Student: The target is a HigA family addiction module antidote protein from Leptolyngbyaceae, possibly just one domain: MTETRFNHLPLCDRPMPAAEVIKDMYMEDMSGAQLATAIDVSASTVSRMLNGKSALTPELAIKICAHIGGSPAVLMRIETEYRLAIAQLETDTSKIKPRELVTA

The starting nanobody, numbered sequentially along its chain, is: QVQLVESGGGLVQPGGRLRLSCAASGFTSPILFMQWYRQSPGTERELVAAILMSDGFTDYGDSVKGRFTISRDNAKTTVYLEMNSLKPEDTATYYCSAFARRRTYWGRGTQVTVSS

The predicted pose of the binder on its target:
Amino acid sequence: MTETRFNHLPLCDRPMPAAEVIKDMYMEDMSGAQLATAIDVSASTVSRMLNGKSALTPELAIKICAHIGGSPAVLMRIETEYRLAIAQLETDTSKIKPRELVTA
Amino acid sequence: QVQLVESGGGLVQPGGRLRLSCAASGFTSPILFMQWYRQSPGTERELVAAILMSDGFTDYGDSVKGRFTISRDNAKTTVYLEMNSLKPEDTATYYCSAFARRRTYWGRGTQVTVSS
Repeated sequence: MTETRFNHLPLCDRPMPAAEVIKDMYMEDMSGAQLATAIDVSASTVSRMLNGKSALTPELAIKICAHIGGSPAVLMRIETEYRLAIAQLETDTSKIKPRELVTA
Repeated sequence: QVQLVESGGGLVQPGGRLRLSCAASGFTSPILFMQWYRQSPGTERELVAAILMSDGFTDYGDSVKGRFTISRDNAKTTVYLEMNSLKPEDTATYYCSAFARRRTYWGRGTQVTVSS
């Protein structure tokens, strides 16, 4: 729901999940339940994505955009950037050594 | 205040070319992506092209793929739509949109008419 993990960044630099873009650009007069019906996907699947409980999948992005317009490729790019940003905050690599380069 | 101003529309013969521009001003935060949509009378609005402002990643509607190119300027405040090999079915009002700060902004539209 409300993401706080990027509060150290200025508002304009905070990554955004594709679910928020979908809500703001494509669903002005449509509920998640109406969307689920229109694209023949369970209401639970759509609800979990829109509420941040699951990631946007490529199949779901394609189905959503087929109904409400927009670019599934751009949505997936946004989602990937968001998920990587989250993972970078949560993944400790300090004990992982870079592979040694092959010397001549 | 936020504005999106489209320009470059007009009347052109089939097979011709046009370049549309959309100038964004008044934004206080970075634009995440910009898009071109079009709509003909009696039809639903359709996506023509999209560009992610951070890295220039682009996508196109199937009906224009290979003929239209979206691009942006270095300041990331203007996008262009280069339209080649225009067909009568490309006749429409073309709208620019920008997404920033969890909000979508729309321009007023510019008319493109392709007629023999």

Tutor: All structures and binding outcomes here come from computation, not experiment.

Student: Round 1 edits the binder with S54R+T104L. Does that outperform the starting design?

Tutor: Yes, it is predicted to. In CDR2, S54 only grazes target E81, whereas the long, positive R54 forms a salt bridge with it. In CDR3, T104 skims target D24 and M25, while leucine settles against the greasy M25. Either edit could be responsible, and both carry forward.

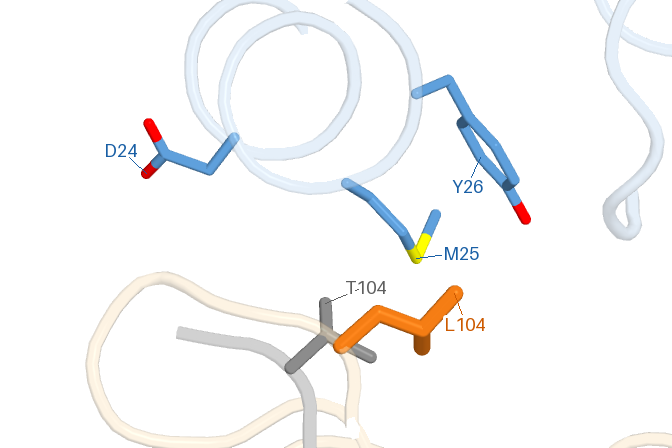
T104L near target D24, M25 and Y26, with the old side chain gray, the new one orange and target residues blue. Here and below, any dashes link polar atoms that lie close in one sampled model; the text goes by what most predictions agree on, which may be fewer bonds.

Student: In round 2, is the effect of R54K+L104P on affinity positive, negative or null?

Tutor: Null, as modelled. Lysine trades the salt bridge to target E81 for one to D13, and proline still rests on target M25. One charge pair may simply substitute for another. Neither edit is kept.

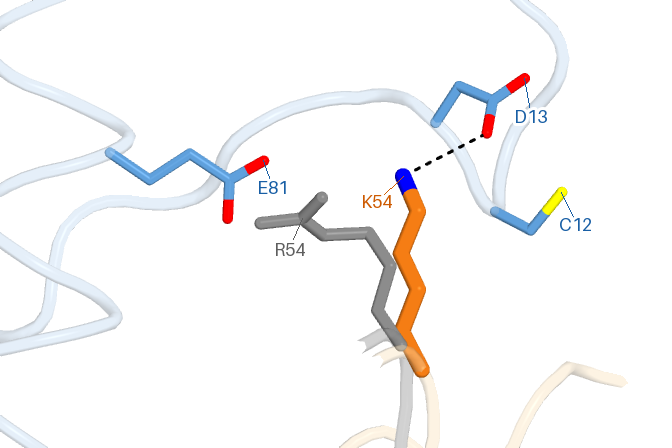
R54K beside target C12, D13 and E81.

Student: After F57I in round 3, how well does the nanobody bind?

Tutor: Far less well, by prediction. The CDR2 ring lies across target A73, V74 and R77, but isoleucine reaches only R77, and binder R54 loses its salt bridge. The shorter, branched side chain seems to cover this helix poorly, so F57 stays.

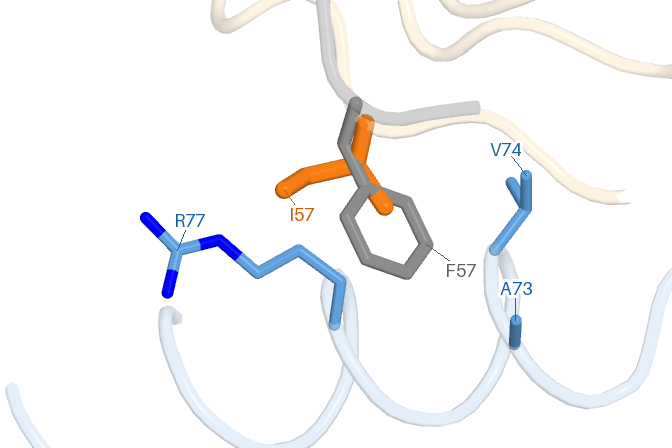
F57I beside target A73, V74 and R77.

Student: How does round 4, F99Y, stack up against the best design so far?

Tutor: It is predicted to come out ahead. This CDR3 ring keeps its contacts with target M16, V21 and D24, gives up M25, and gains a hydrogen bond to D24. Tyrosine plausibly suits a spot where a nonpolar patch borders an acid. Y99 carries forward.

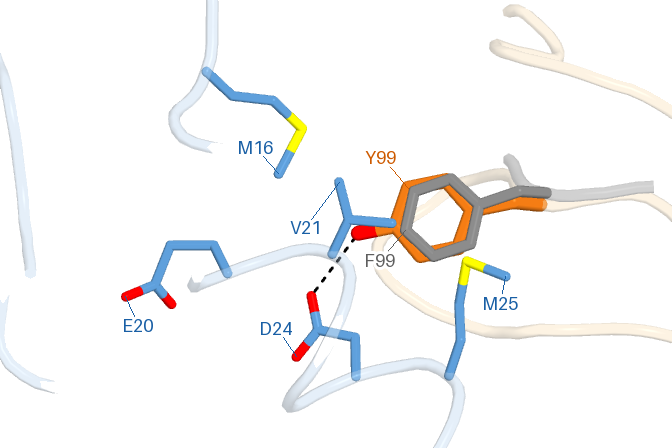
F99Y among target M16, E20, V21, D24 and M25.

Student: Does R102H, in round 5, outperform the best design so far?

Tutor: No, predicted binding is on par. In CDR3, R102 forms salt bridges with target E20 and D24, while histidine just brushes D24. Those bridges apparently add little, perhaps because water competes for the charges. R102 stays.

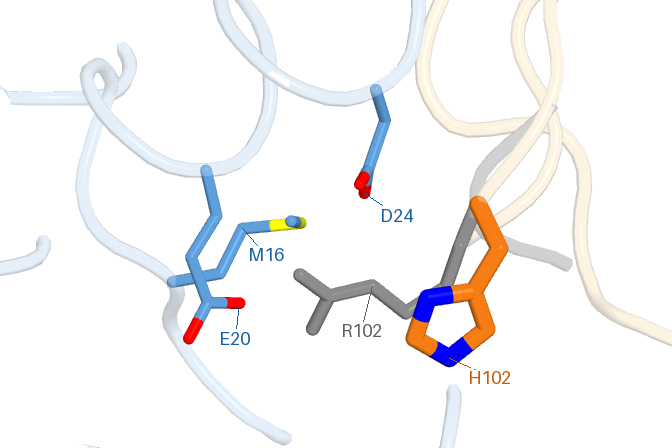
R102H near target M16, E20 and D24.

Student: Round 6 is F33L+D59Y. What is the effect on affinity?

Tutor: Negative, in the prediction. In CDR1, F33 spans target V21, V74 and I78, while leucine touches M25 and V74. Y59 still lies against target S71 but lacks aspartate's hydrogen bond to it. Lost nonpolar coverage or the lost bond could be the cause, and both edits are dropped.

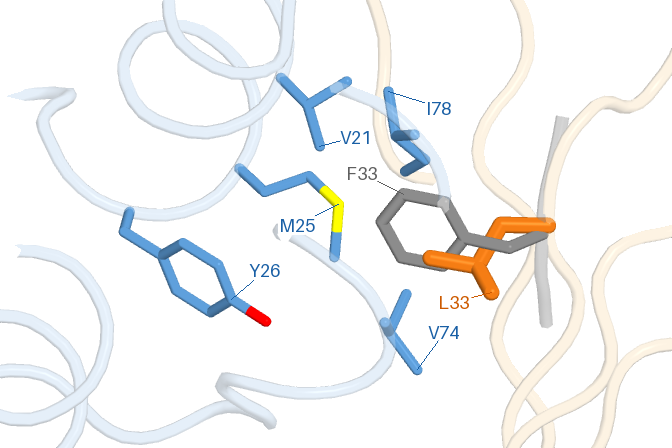
F33L among target V21, M25, Y26, V74 and I78.

Student: How well does it bind after round 7, A50R+D55T+Y99W?

Tutor: Much less well, the computation suggests, and no reliable bound structure emerges. The edits put a large charged residue near target S71 and V74, remove the acid paired with target R77, and take away the hydroxyl near target D24. Without a trustworthy structure the cause stays open. None is kept.

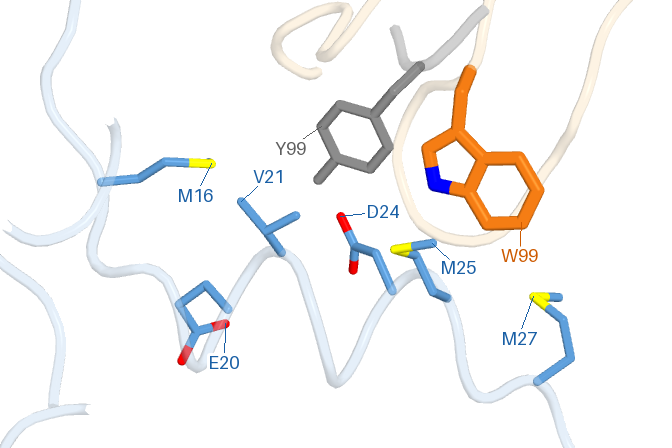
Y99W with target M16, E20, V21, D24, M25 and M27.

Student: Where does round 8, L32F+D55L+L104Q, stand?

Tutor: Far behind in predicted binding. Like leucine, F32 contacts target M16 and I78, and Q104 leans on target M25. L55 lies against target R77 and E81 but cannot form aspartate's salt bridge to R77. That loss is a plausible cause, though binder F33 also loses target V74. All three are discarded.

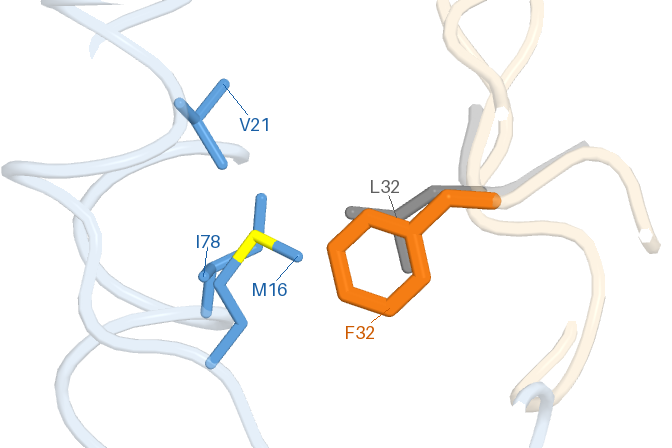
L32F beside target M16, V21 and I78.

Student: Does Y99D+R102G outperform the best design so far in round 9?

Tutor: No, it is predicted to underperform badly. D99 gives up the ring's packing and hydrogen bond and sets a negative charge beside target D24. G102 loses the salt bridges to target E20 and D24. Since histidine loses those harmlessly, I suspect D99 more, though glycine may also loosen the loop. Neither stays.

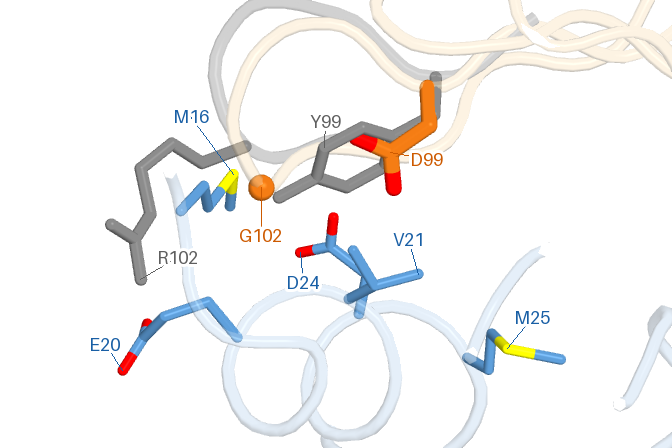
Y99D+R102G near target M16, E20, V21, D24 and M25.

Student: In round 10, which way does Q35W+D55Y move affinity?

Tutor: The modelled effect is strongly negative. Q35 hardly reaches target G70 and S71, whereas tryptophan presses against M25 and G70. But Y55 forfeits the salt bridge to target R77, and binder P30 and L32 lose contacts. The added bulk may displace CDR1, or the missing charge may dominate. Both are dropped.

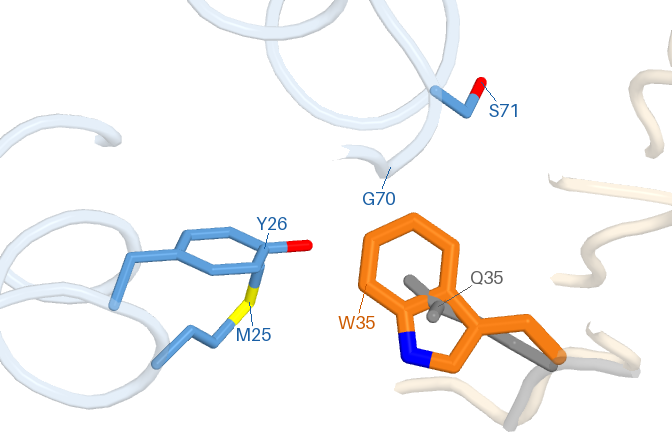
Q35W near target M25, Y26, G70 and S71.

Student: And how well does it bind after Y99P, in round 11?

Tutor: Less well than before, by prediction. Proline touches only target D24, losing the hydrogen bond and the contacts with M16 and V21. Binder L32 and F33 also slip off target I78, which suggests the ring helps seat its neighbours. Y99 stays.

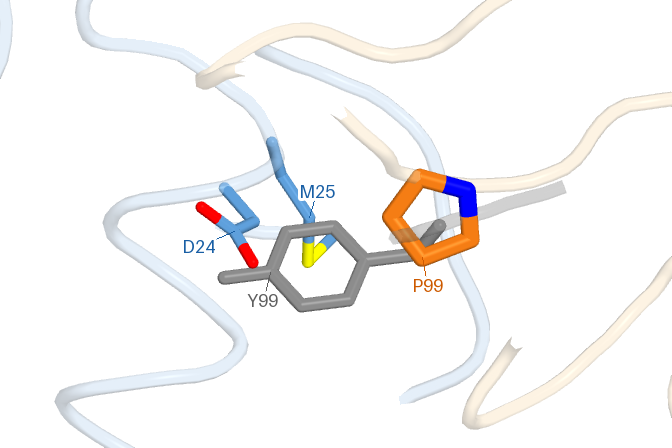
Y99P near target D24 and M25, with the old binder laid onto the new pose.

Student: How does F57L+Y99W compare in round 12?

Tutor: It is predicted to fall far behind. L57 keeps target R77 but loses A73 and V74. W99 covers target M16, V21, D24 and M25, yet makes no hydrogen bond to D24. A larger ring may fit less well despite touching more, but the two edits cannot be separated here. Neither is kept.

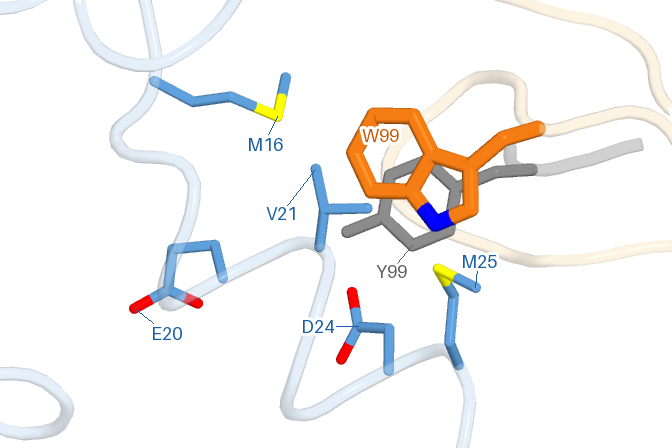
Y99W among target M16, E20, V21, D24 and M25.

Student: Round 13 is L52Y+F57L+R102T. Does it outperform the best design so far?

Tutor: Yes, according to the prediction. In CDR2, L52 contacts target R77 and I78; tyrosine adds V74 and E81 and hydrogen-bonds to E81. L57 holds target A73 and R77, and T102 swaps arginine's salt bridges for a backbone hydrogen bond with target D24. Y52 may cover the V74 surface that L57 vacates, which could explain why F57L fares differently here, but no edit is isolated. All three carry forward.

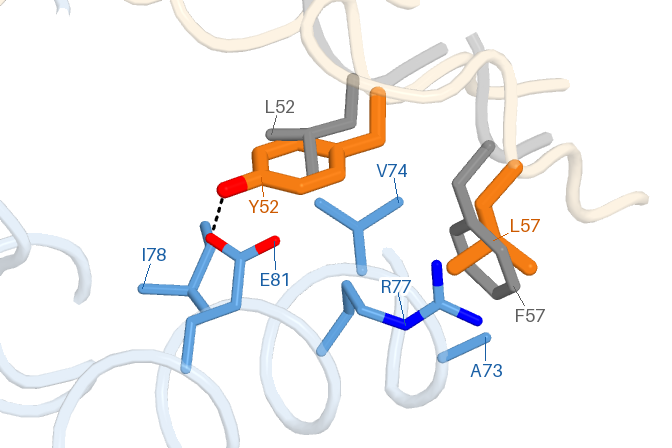
L52Y+F57L against target A73, V74, R77, I78 and E81.

Student: What effect does L32F+Y52R+D59N have in round 14?

Tutor: A large negative one is predicted, with no dependable binding arrangement. The edits enlarge the side chain on target M16 and I78, put a positive charge near target R77, and neutralize the partner of target S71. Repulsion is conceivable, but there are no reliable contacts to check. None is kept.

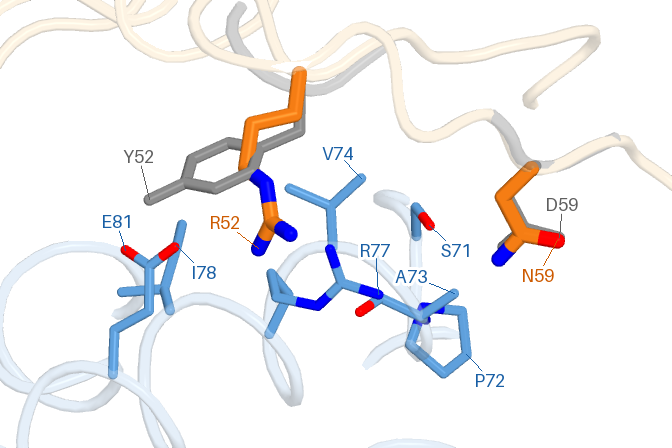
Y52R+D59N near target S71, A73, V74, R77, I78 and E81, with the variant laid onto the earlier design's pose.

Student: How well does it bind after round 15, Q35R+L57Y+L104I?

Tutor: Much less well, as computed, and again the complex cannot be placed with confidence. Beforehand, Q35 and L104 only skim the target, while L57 rests on target A73 and R77. The larger R35 or Y57 might crowd the interface, but that is conjecture. All three are dropped.

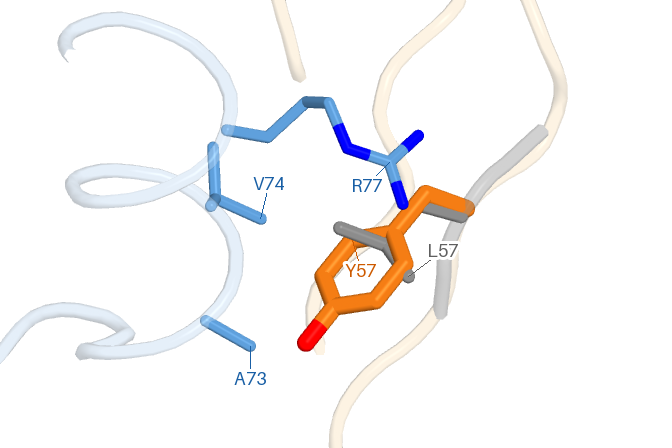
L57Y near target A73, V74 and R77, with the variant laid onto the earlier design's pose.

Student: How does R54Y stack up in round 16?

Tutor: Behind, in predicted binding. R54 bridges to target E81 and hydrogen-bonds to the backbone of target C12 and R14. Tyrosine loses all of that and only grazes E81. With lysine tolerated earlier, the site seems to favor a long, positive side chain. R54 stays.

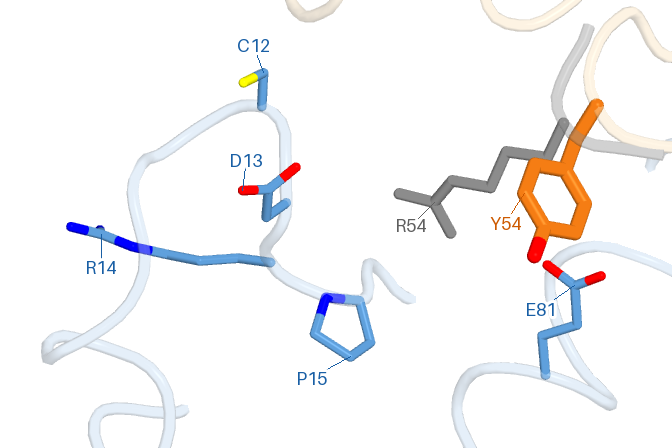
R54Y near target C12, D13, R14, P15 and E81.

Student: Does S29T outperform the best design so far in round 17?

Tutor: No, it is predicted to be on par. Threonine's extra methyl turns a glancing CDR1 contact with target L11 into closer packing, while binder R54 loses its bond to the target R14 backbone. These small changes may cancel, and S29 stays.

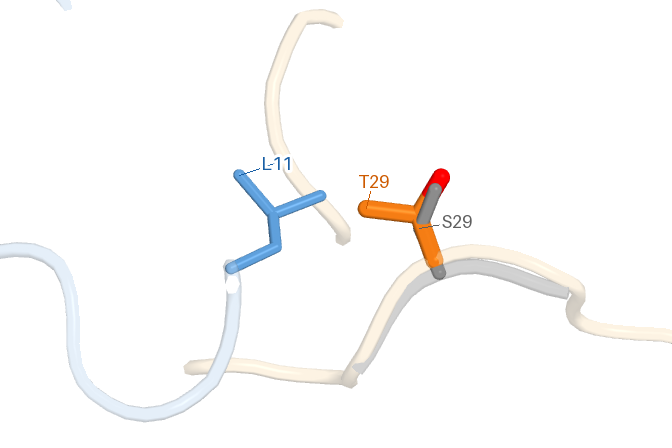
S29T beside target L11.

Student: Which design is best overall?

Tutor: The one from round 13, with L52Y+S54R+F57L+F99Y+R102T+T104L. It is predicted to bind far better than the start, through a confidently modelled interface: QVQLVESGGGLVQPGGRLRLSCAASGFTSPILFMQWYRQSPGTERELVAAIYMRDGLTDYGDSVKGRFTISRDNAKTTVYLEMNSLKPEDTATYYCSAYARTRLYWGRGTQVTVSS

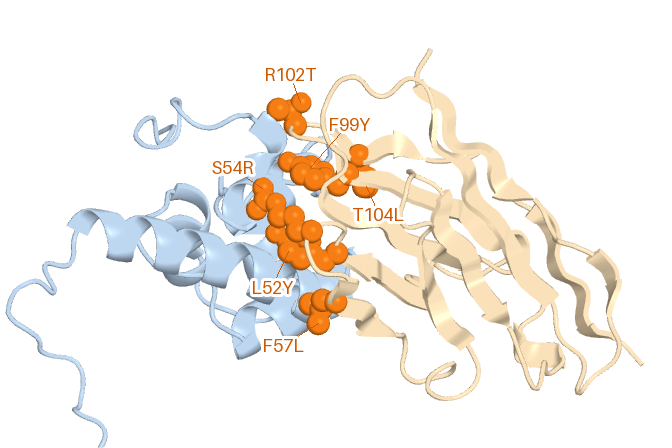
The whole final complex, with the target pale blue, the binder pale orange and side chains that differ from the start as orange spheres.

Student: So what does this target want from a binder?

Tutor: The predictions favor nonpolar coverage edged with well-placed polar groups. Binder L32 and F33 cover target M16, V21, V74 and I78. Tyrosine at binder 99 packs on that patch while bonding to target D24, and Y52 similarly reaches target E81, though its benefit is only seen alongside other edits.

They also favor a long, positive side chain at binder 54, near target E81 and D13, and keeping D55 against target R77 and D59 against target S71. The case for those aspartates rests on combined edits. Binder 57 suits phenylalanine, or leucine in the design with Y52 and T102. Positions 29, 102 and 104 look more forgiving.

They argue against proline or an acid at 99, isoleucine at 57 and tyrosine at 54. Bulky residues at 35 or 50, phenylalanine at 32 and tryptophan at 99 appear only in combinations predicted to bind far worse, so they deserve caution too.